Substitutions in an antibody Fv against an ArsR family regulator

The target is a DNA-binding transcriptional regulator of the ArsR family, from Pseudomonadota.

Target sequence: MDTKQTLAALAALAQESRLAVFRLLVQAGPTGLAASKIGEQLAIAPSSLSFHLKELSHAGLIVSRQEGRFVIYSADTGTMHGLIGFLTENCCGGGTC

Starting Fv, with VH and VL each numbered sequentially: VH: EVQLVQSGAEVKKPGSSVKVSCKASGGTFSLSGITWVRQAPGQGLEWMGGILTILHFTHYAQKFQGRVTITADESTSTAYMELSSLRSEDTAVYYCARLSITVPGEISWGQGTLVTVSS VL: NFMLTQPHSVSESPGKTVTISCTRSSGSFGYNSAAWYQQRPGSAPTTVIYRNSNRASGVPDRFSGSIDSSSNSASLTISGLKTEDEADYYCQSGDVSQHARVFGGGTKLTVL

The predicted pose of the binder on its target:
């Protein structure tokens, strides 16, 4: 990730609800979660959640796919690993602590 | 100085699960890599997996994929490792280690937790 | 997957220098940095070297780590050996692309 991409990702995660949403999607892995499940598990109102998902998506942190009538969100693996590499570059050899 | 204190020794039956805790004092827990390592009696060190606490990003050794779950709780500064479907071969001392992602070379090890799996 | 191979044991006299090798079977130490751990009998491990050659906080400068790309090996060198250095030493490395980490089999250092 270049510096501009890194700053955009960090800016999007600098908010309590967006960090919580992203953490939940990191834990869910490639399977991801529907927006209704994210809101249910984090107790976030649908309108607020929709805004947070839009901000995370714009920053490249999450992706979505259609499964029937549901939109499923998951963490973008490339952006996630790039961010992990940035956060760990001075302690863990860039990726695995 | 960061100290890691692990939960006490456990005796388990085959087929059950164990959850070992690793409580950090000092340092900033959310800025940590927490790794889990085990050592069977008379054997070497074996890596099990770890967690990057800021993102709750986990990674696991292939051998343990599906049996191990590593979690973190920032409110108590505690990491957990849960190993399921226990066998006699899982008898070992389980260690946690914390390294700072912001202070190079700041690395601490827990005292170890003996888990004995016997019928 | 890959393996890390260490000698089973090494020995040397107090005040001398010892080098413990760690050979990687596939991939390279370039982006898959080496770490070294010390474990005294009955004790938890401690970290000696991280990221190939950096000493963990509090580790004396007589401990050093290095990489030899041509032999695909990492080395832990201990100069000015003291009896307190008698321990098991483990190397560790990973494969960032596979999110895997592996320990070597360990080397028992005896200080005679």
């Amino acid at each position: 990730m270049d510096t501009k991409q890194t700053l955009a990702a960090l800016a999007a995660l600098a908010q309590e609800s967006r960090l919580a949403v992203f953490r939940l999607l990191v834990q869910a892995g490639p399977t991801g979660l529907a927006a209704s499940k994210i809101g249910e598990q984090l107790a976030i109102a649908p309108s607020s959640l929709s805004f947070h998902l839009k901000e995370l998506s714009h920053a490249g942190l999450i992706v979505s796919r259609q499964e029937g009538r549901f939109v499923i969100y998951s963490a973008d693996t490339g952006t996630m690993h790039g961010l992990i590499g940035f956060l760990t570059e001075n302690c863990c050899g860039g990726g695995t602590c | 100085e960061v100290q890691l204190v692990q939960s006490g020794a456990e005796v388990k039956k085959p087929g059950s699960s164990v959850k070992v805790s690793c409580k950090a004092s000092g340092g900033t827990f959310s800025l940590s890599g927490i790794t889990w390592v085990r050592q069977a009696p008379g054997q070497g060190l074996e890596w099990m997996g770890g967690i990057l606490t800021i993102l709750h990003f986990t990674h696991y050794a292939q051998k343990f994929q599906g049996r191990v779950t590593i979690t973190a709780d920032e409110s108590t500064s505690t990491a957990y490792m849960e190993l399921s479907s226990l066998r006699s071969e899982d008898t070992a001392v389980y260690y946690c280690a914390r390294l700072s992602i912001t202070v190079p070379g700041e690395i601490s090890w827990g005292q170890g937790t003996l888990v004995t799996v016997s019928s | 997957n890959f393996m890390l191979t260490q000698p089973h044991s090494v020995s040397e006299s107090p005040g001398k220098t010892v080098t413990i090798s760690c050979t990687r079977s596939s991939g390279s130490f370039g982006y898959n940095s080496a770490a070294w751990y010390q474990q005294r009998p009955g004790s938890a491990p401690t970290t000696v070297i991280y990221r190939n050659s950096n000493r963990a906080s509090g580790v004396p400068d007589r401990f050093s780590g290095s990489i030899d790309s041509s032999s695909n090996s990492a080395s832990l060198t201990i100069s000015g050996l003291k009896t307190e250095d008698e321990a098991d030493y483990y190397c560790q490395s990973g494969d960032v692309s596979q999110h895997a980490r592996v320990f070597g089999g360990g080397t028992k250092l005896t200080v005679l």

Nothing here rests on a binding experiment; every structure and outcome is a prediction.

The first candidate carries VH F57R in CDR-H2, where the phenylalanine lies against target V26, M80, H81 and I84. Predicted affinity falls steeply, and the starting design remains the parent sequence, the best so far and the one on which the next candidate is built. No reliable bound structure emerges, but a charged arginine is probably a poor partner for this largely nonpolar patch.

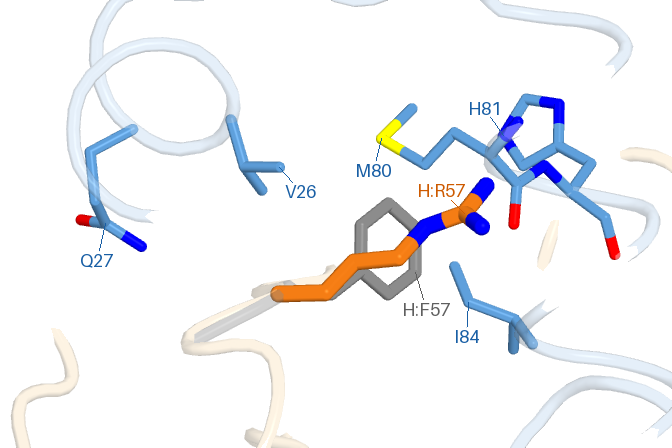
VH F57R laid onto the parent's pose, with the old side chain in gray, the new one in orange, and target V26, Q27, M80, H81 and I84 in blue. Throughout, dashed lines are the polar contacts of just the one model drawn; the text goes by what most predictions agree on, which may be fewer bonds.

VH T58E changes the neighboring threonine, which has no consistent contact with the target. This substitution is predicted to be very harmful and is dropped. The modelled complex is too uncertain for contacts to explain why, though the added charge or the loss of a beta-branched residue might disturb CDR-H2.

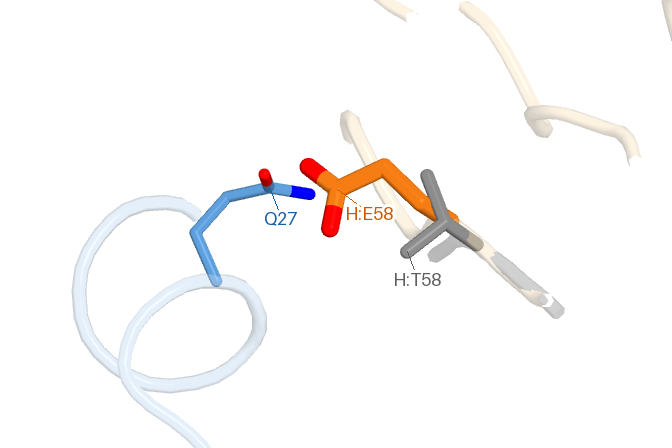
VH T58E laid onto the parent's pose, with target Q27.

In the same loop, VH T53I replaces a threonine whose backbone makes a hydrogen bond to target R23. Predicted affinity rises, and I53 becomes part of the parent sequence. The isoleucine only grazes target R23 in this model, so direct contacts do not account for the gain. Both residues are beta-branched, and the more hydrophobic one may support the loop's shape better.

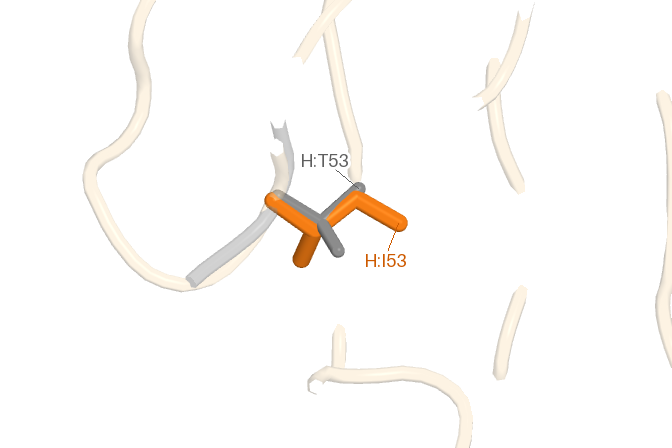
VH T53I, with no target residue close enough to be drawn.

VH F57N puts a small amide in place of the ring that now rests on target V26, M80 and I84. The result is a large fall in predicted affinity, so F57 stays. The candidate cannot be placed on the target with confidence. Asparagine and arginine differ in size and charge yet fare alike, which suggests that what matters is the loss of the hydrophobic ring.

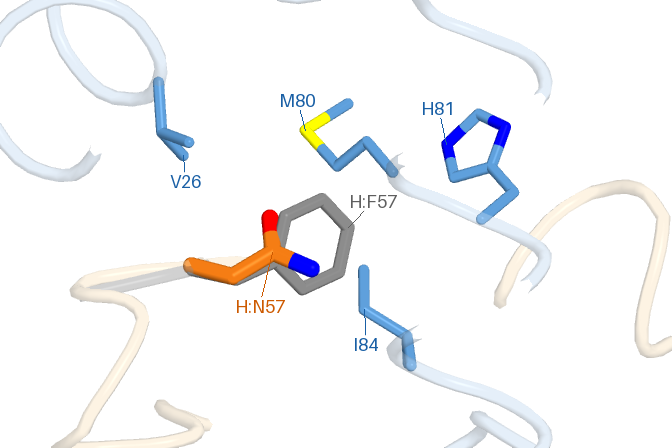
VH F57N laid onto the parent's pose, beside target V26, M80, H81 and I84.

In CDR-L2, VL R51K replaces an arginine that hydrogen-bonds to the backbone of target E89 and lies against E89 and N90. The exchange is predicted to be helpful, and K51 joins VH I53 in the parent sequence. Lysine keeps the same hydrogen bond and neighbors, leaving the improvement unexplained by contacts. Its compact charged tip may simply fit more easily at the end of this target helix.

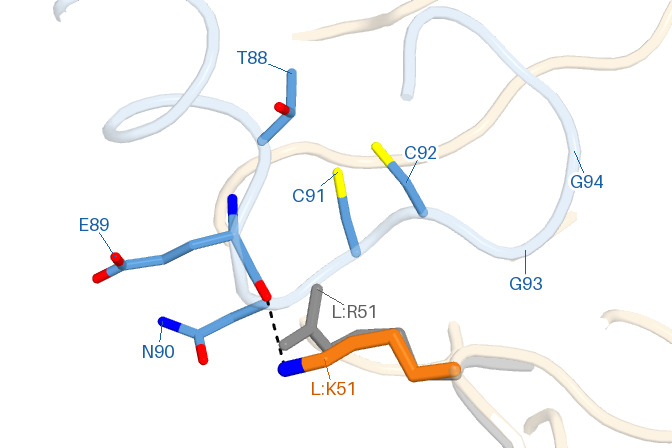
VL R51K beside the target stretch from T88 to G94.

Back in CDR-H2, VH L52N alters a leucine that sits against target I84 and T88. Predicted affinity falls sharply, and the leucine is retained. There is no trustworthy model of the new contacts. Asparagine is close to leucine in size, but burying its amide without hydrogen-bond partners would be costly, a plausible reason for the loss.

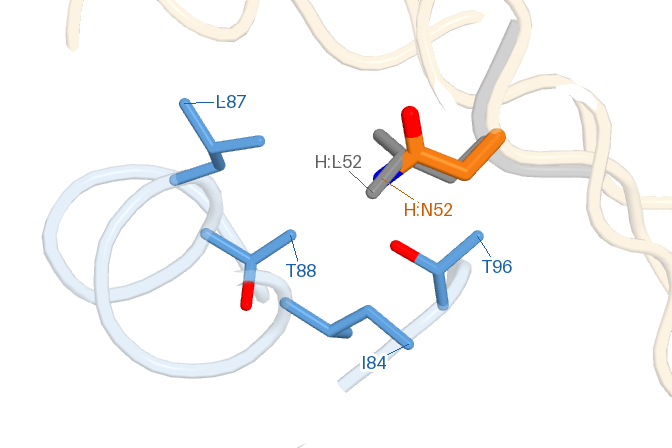
VH L52N laid onto the parent's pose, with target I84, L87, T88 and T96.

VH L52M gives the same position, beside target I84 and T88, an unbranched nonpolar side chain. It is predicted to be very harmful and is set aside, again without a dependable bound structure. Taken with the asparagine result, this suggests that neither similar size nor hydrophobicity is enough. The site may need the branched, nonpolar shape of leucine.

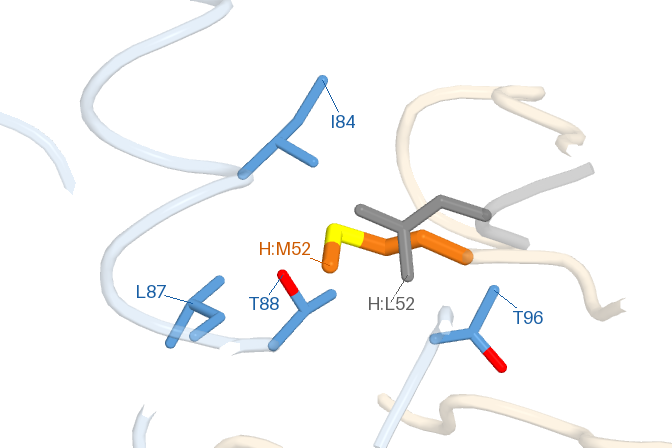
VH L52M with target I84, L87, T88 and T96.

The candidate VH I54Y changes a CDR-H2 residue that hydrogen-bonds to target R23 through its backbone. Predicted affinity falls far below that of the parent sequence, which keeps I54. How this candidate would sit on the target is unclear. Tyrosine has the same backbone groups, but its bulky ring could shift the loop and pull them out of position.

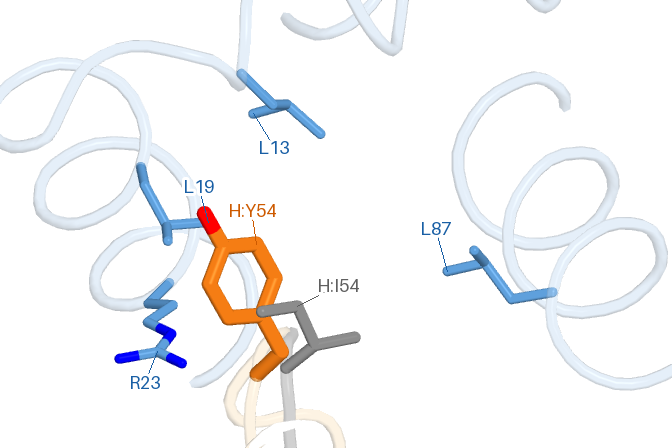
VH I54Y laid onto the parent's pose, with target L13, L19, R23 and L87.

In CDR-H1, VH G33V adds a side chain where glycine makes no lasting contact with the target. Predicted affinity rises greatly, and V33 is carried forward with VH I53 and VL K51. The valine meets target C97. Elsewhere, VL K51 gains contact with target C91 and G93, while VH I101 and VL Y50 both lose contact with C91. The likely benefit is that a small hydrophobic group fills space beside the target's C-terminal tail, although valine may also stiffen its own loop.

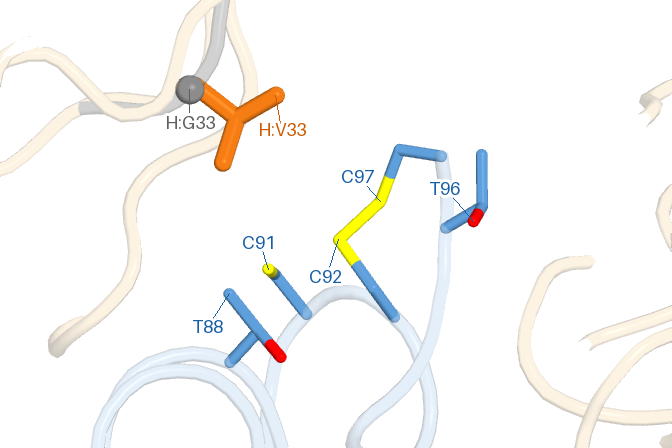
VH G33V with target T88, C91, C92, T96 and C97.

VL R101D reverses the charge of a CDR-L3 arginine that lies along target T96 and C97. This is predicted to be strongly harmful, and the arginine stays. Aspartate only brushes target T96 and no longer reaches C97, and VL K51 loses its contact with target C91. The shorter side chain probably cannot support the tail, and its negative charge may be unwelcome near the end of the target chain.

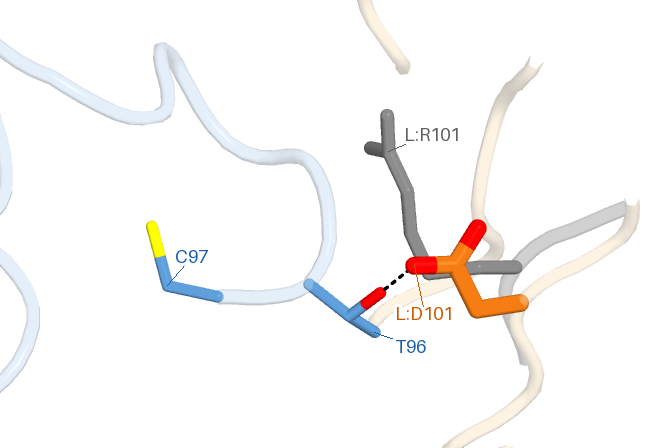
VL R101D with target T96 and C97.

On the other chain, VH I101K replaces a CDR-H3 isoleucine that touches target L87. Predicted affinity falls by a wide margin, leaving the parent sequence unchanged. Lysine finds no stable partner on the target, and VL K51 loses both its hydrogen bond to target E89 and its contact with C91. VL S33 gains a hydrogen bond to the backbone of target G93, and VH H56 bonds to target Q27 through its side chain instead of its backbone. These polar contacts apparently cannot make up for the losses.

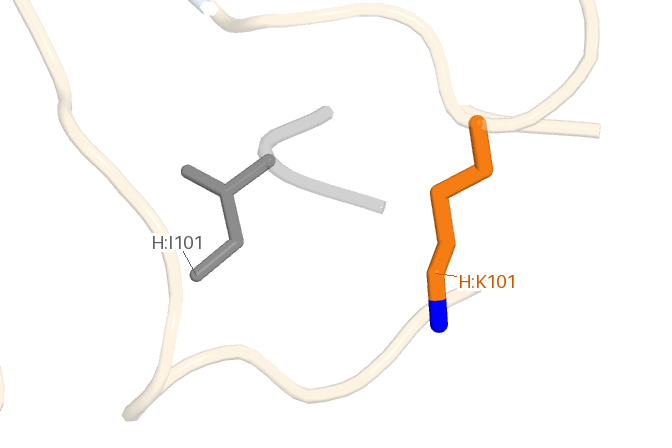
VH I101K, with the parent laid onto the candidate's pose and no target residue close enough to be drawn.

VH L55F enlarges a CDR-H2 leucine nestled among target F22, L83 and L87. The substitution is predicted to be very harmful and is not kept. Phenylalanine retains those neighbors and also reaches target L13 and L19, while VL H99 picks up target H81. However, VH L52 loses target T88 and VL K51 loses target C91. The ring may wedge the partners into a less favorable arrangement, so touching more of the target need not mean fitting it better.

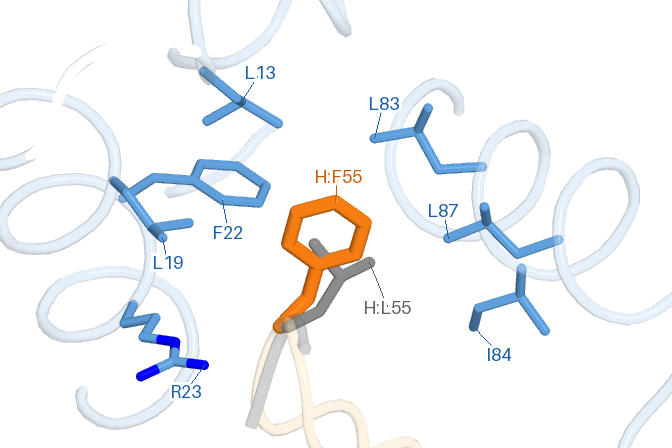
VH L55F among target L13, L19, F22, R23, L83, I84 and L87.

Next along the loop, VH H56Y replaces a histidine that leans on target R23 and Q27 and uses its backbone to hydrogen-bond to Q27. The change is predicted to be harmless but brings no clear gain, so the parent sequence keeps H56. Tyrosine preserves all of these interactions, and contacts appear between VH F57 and target H81 and between VL K51 and target N90. Either flat ring seems able to lie against the target's long polar side chains.

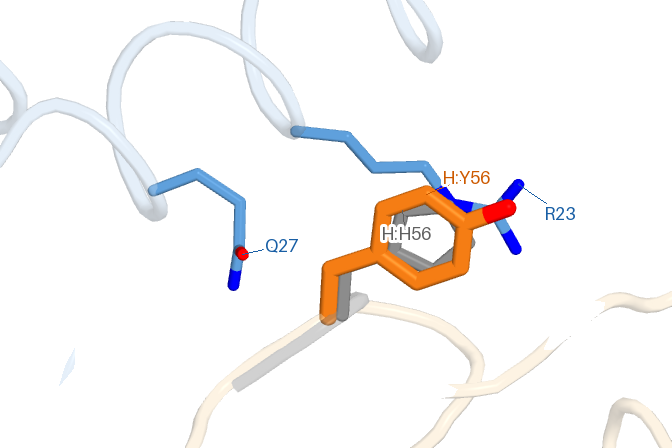
VH H56Y with target R23 and Q27.

VH I101Y puts an aromatic ring in place of the isoleucine beside target L87. Here predicted affinity falls heavily, and I101 remains. Tyrosine touches both L87 and C91 of the target, but VH L52 loses L87 and VL K51 loses C91. The ring appears to take these contacts at its neighbors' expense. Together with the lysine result, this points to a preference for a compact nonpolar residue.

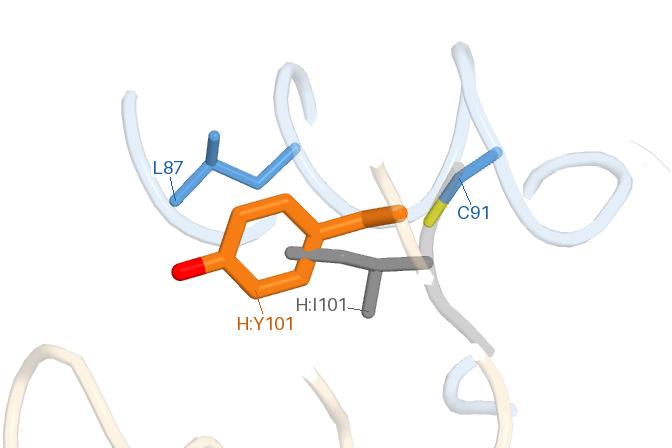
VH I101Y with target L87 and C91.

VL K51S shortens the lysine that now hydrogen-bonds to the backbone of target E89 and rests against C91 and G93. Serine is predicted to be highly harmful, so lysine is retained. The new residue touches only target N90. Farther away, VH H56 loses its backbone hydrogen bond to target Q27, VH H59 loses target T96, and VL H99 gains target H81. Since arginine and lysine both make the E89 bond, the position probably needs length and benefits from a positive tip.

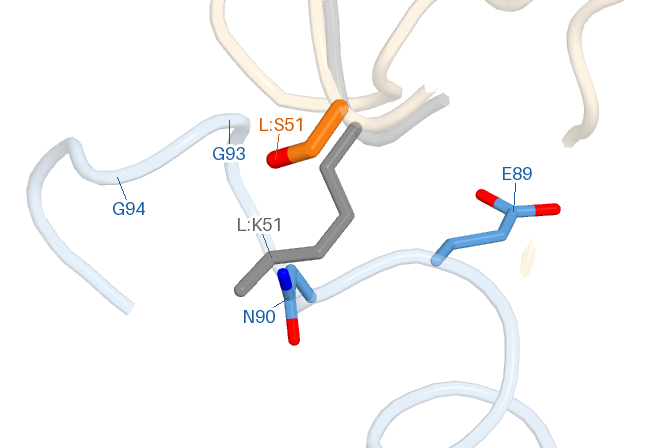
VL K51S, with the parent laid onto the candidate's pose, beside target E89, N90, G93 and G94.

VH L55W places tryptophan where leucine contacts target F22, L83 and L87. Predicted affinity falls steeply, and the substitution is discarded. No convincing complex is obtained, so its contacts cannot be read. With phenylalanine also faring poorly, the simplest inference is that this hydrophobic pocket accommodates leucine more comfortably than a large, rigid ring.

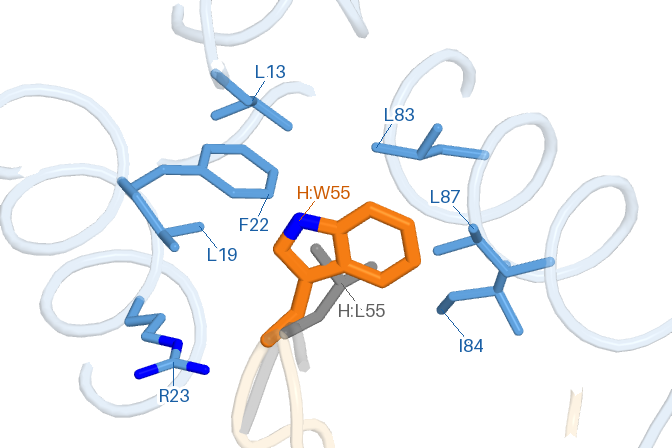
VH L55W laid onto the parent's pose, among target L13, L19, F22, R23, L83, I84 and L87.

VH H56G removes the side chain that lies against target R23 and Q27, at a position whose backbone also bonds to Q27. Its removal is predicted to be very harmful, and histidine stays. Glycine makes only glancing contact with target R23, V26 and Q27, and the hydrogen bond is gone, although VL K51 gains target N90. Because tyrosine is tolerated, the loss probably reflects the missing ring, perhaps compounded by a more flexible backbone.

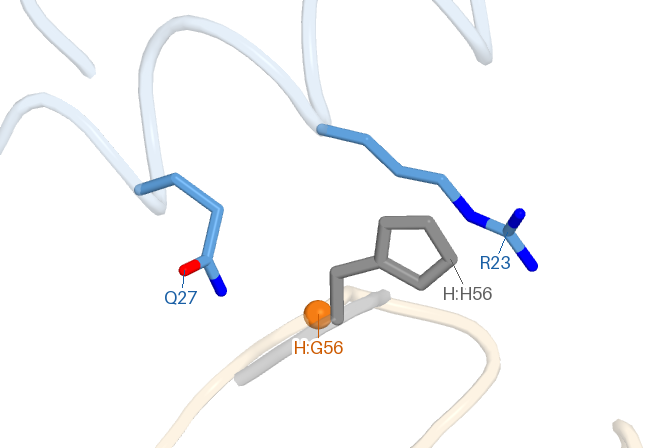
VH H56G with target R23 and Q27.

The best design overall combines VH G33V, VH T53I and VL R51K, and its predicted affinity is far above that of the starting Fv.

Final Fv: VH: EVQLVQSGAEVKKPGSSVKVSCKASGGTFSLSVITWVRQAPGQGLEWMGGILIILHFTHYAQKFQGRVTITADESTSTAYMELSSLRSEDTAVYYCARLSITVPGEISWGQGTLVTVSS VL: NFMLTQPHSVSESPGKTVTISCTRSSGSFGYNSAAWYQQRPGSAPTTVIYKNSNRASGVPDRFSGSIDSSSNSASLTISGLKTEDEADYYCQSGDVSQHARVFGGGTKLTVL

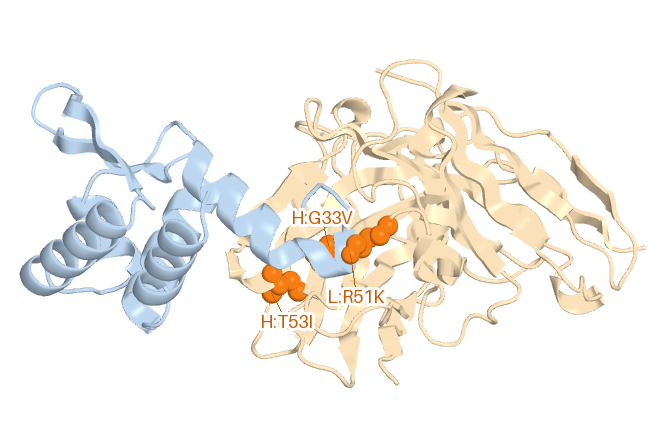
The whole final complex, with the target in pale blue, the Fv in pale orange, and the side chains that differ from the start as orange spheres.

Against this target, the predictions favor a closely fitted hydrophobic CDR-H2 on the helical surface. VH L52 meets target I84, L87 and T88, VH L55 meets F22, L83 and L87, and VH F57 covers V26, M80 and I84. From CDR-H3, VH I101 adds to the packing on target L87. Among the residues compared, branched aliphatic side chains do best at VH 52, 55 and 101, and a nonpolar ring does best at VH 57.

At the polar edge of that patch, the final model holds target R23 with backbone hydrogen bonds from VH I53 and I54 and a salt bridge from the framework residue VH E74. Isoleucine is favored at both loop positions, while VH 56 accepts a histidine or tyrosine ring against target R23 and Q27.

Toward the target's C-terminus, the predictions favor a small hydrophobic side chain at VH 33 against target C97, and long, positive side chains on VL: K51 to reach the backbone of target E89, and R101 to lie along T96 and C97. VH H59 also touches target T96 and VH T35 hydrogen-bonds to the backbone of target C97, though these positions, like VH E74, are not varied here.

The changes to avoid, by these predictions, are polar or charged residues in the hydrophobic patch, methionine at VH 52, aromatic rings at VH 54, 55 or 101, glycine at VH 56, glutamate at VH 58, and short replacements for VL K51 or R101.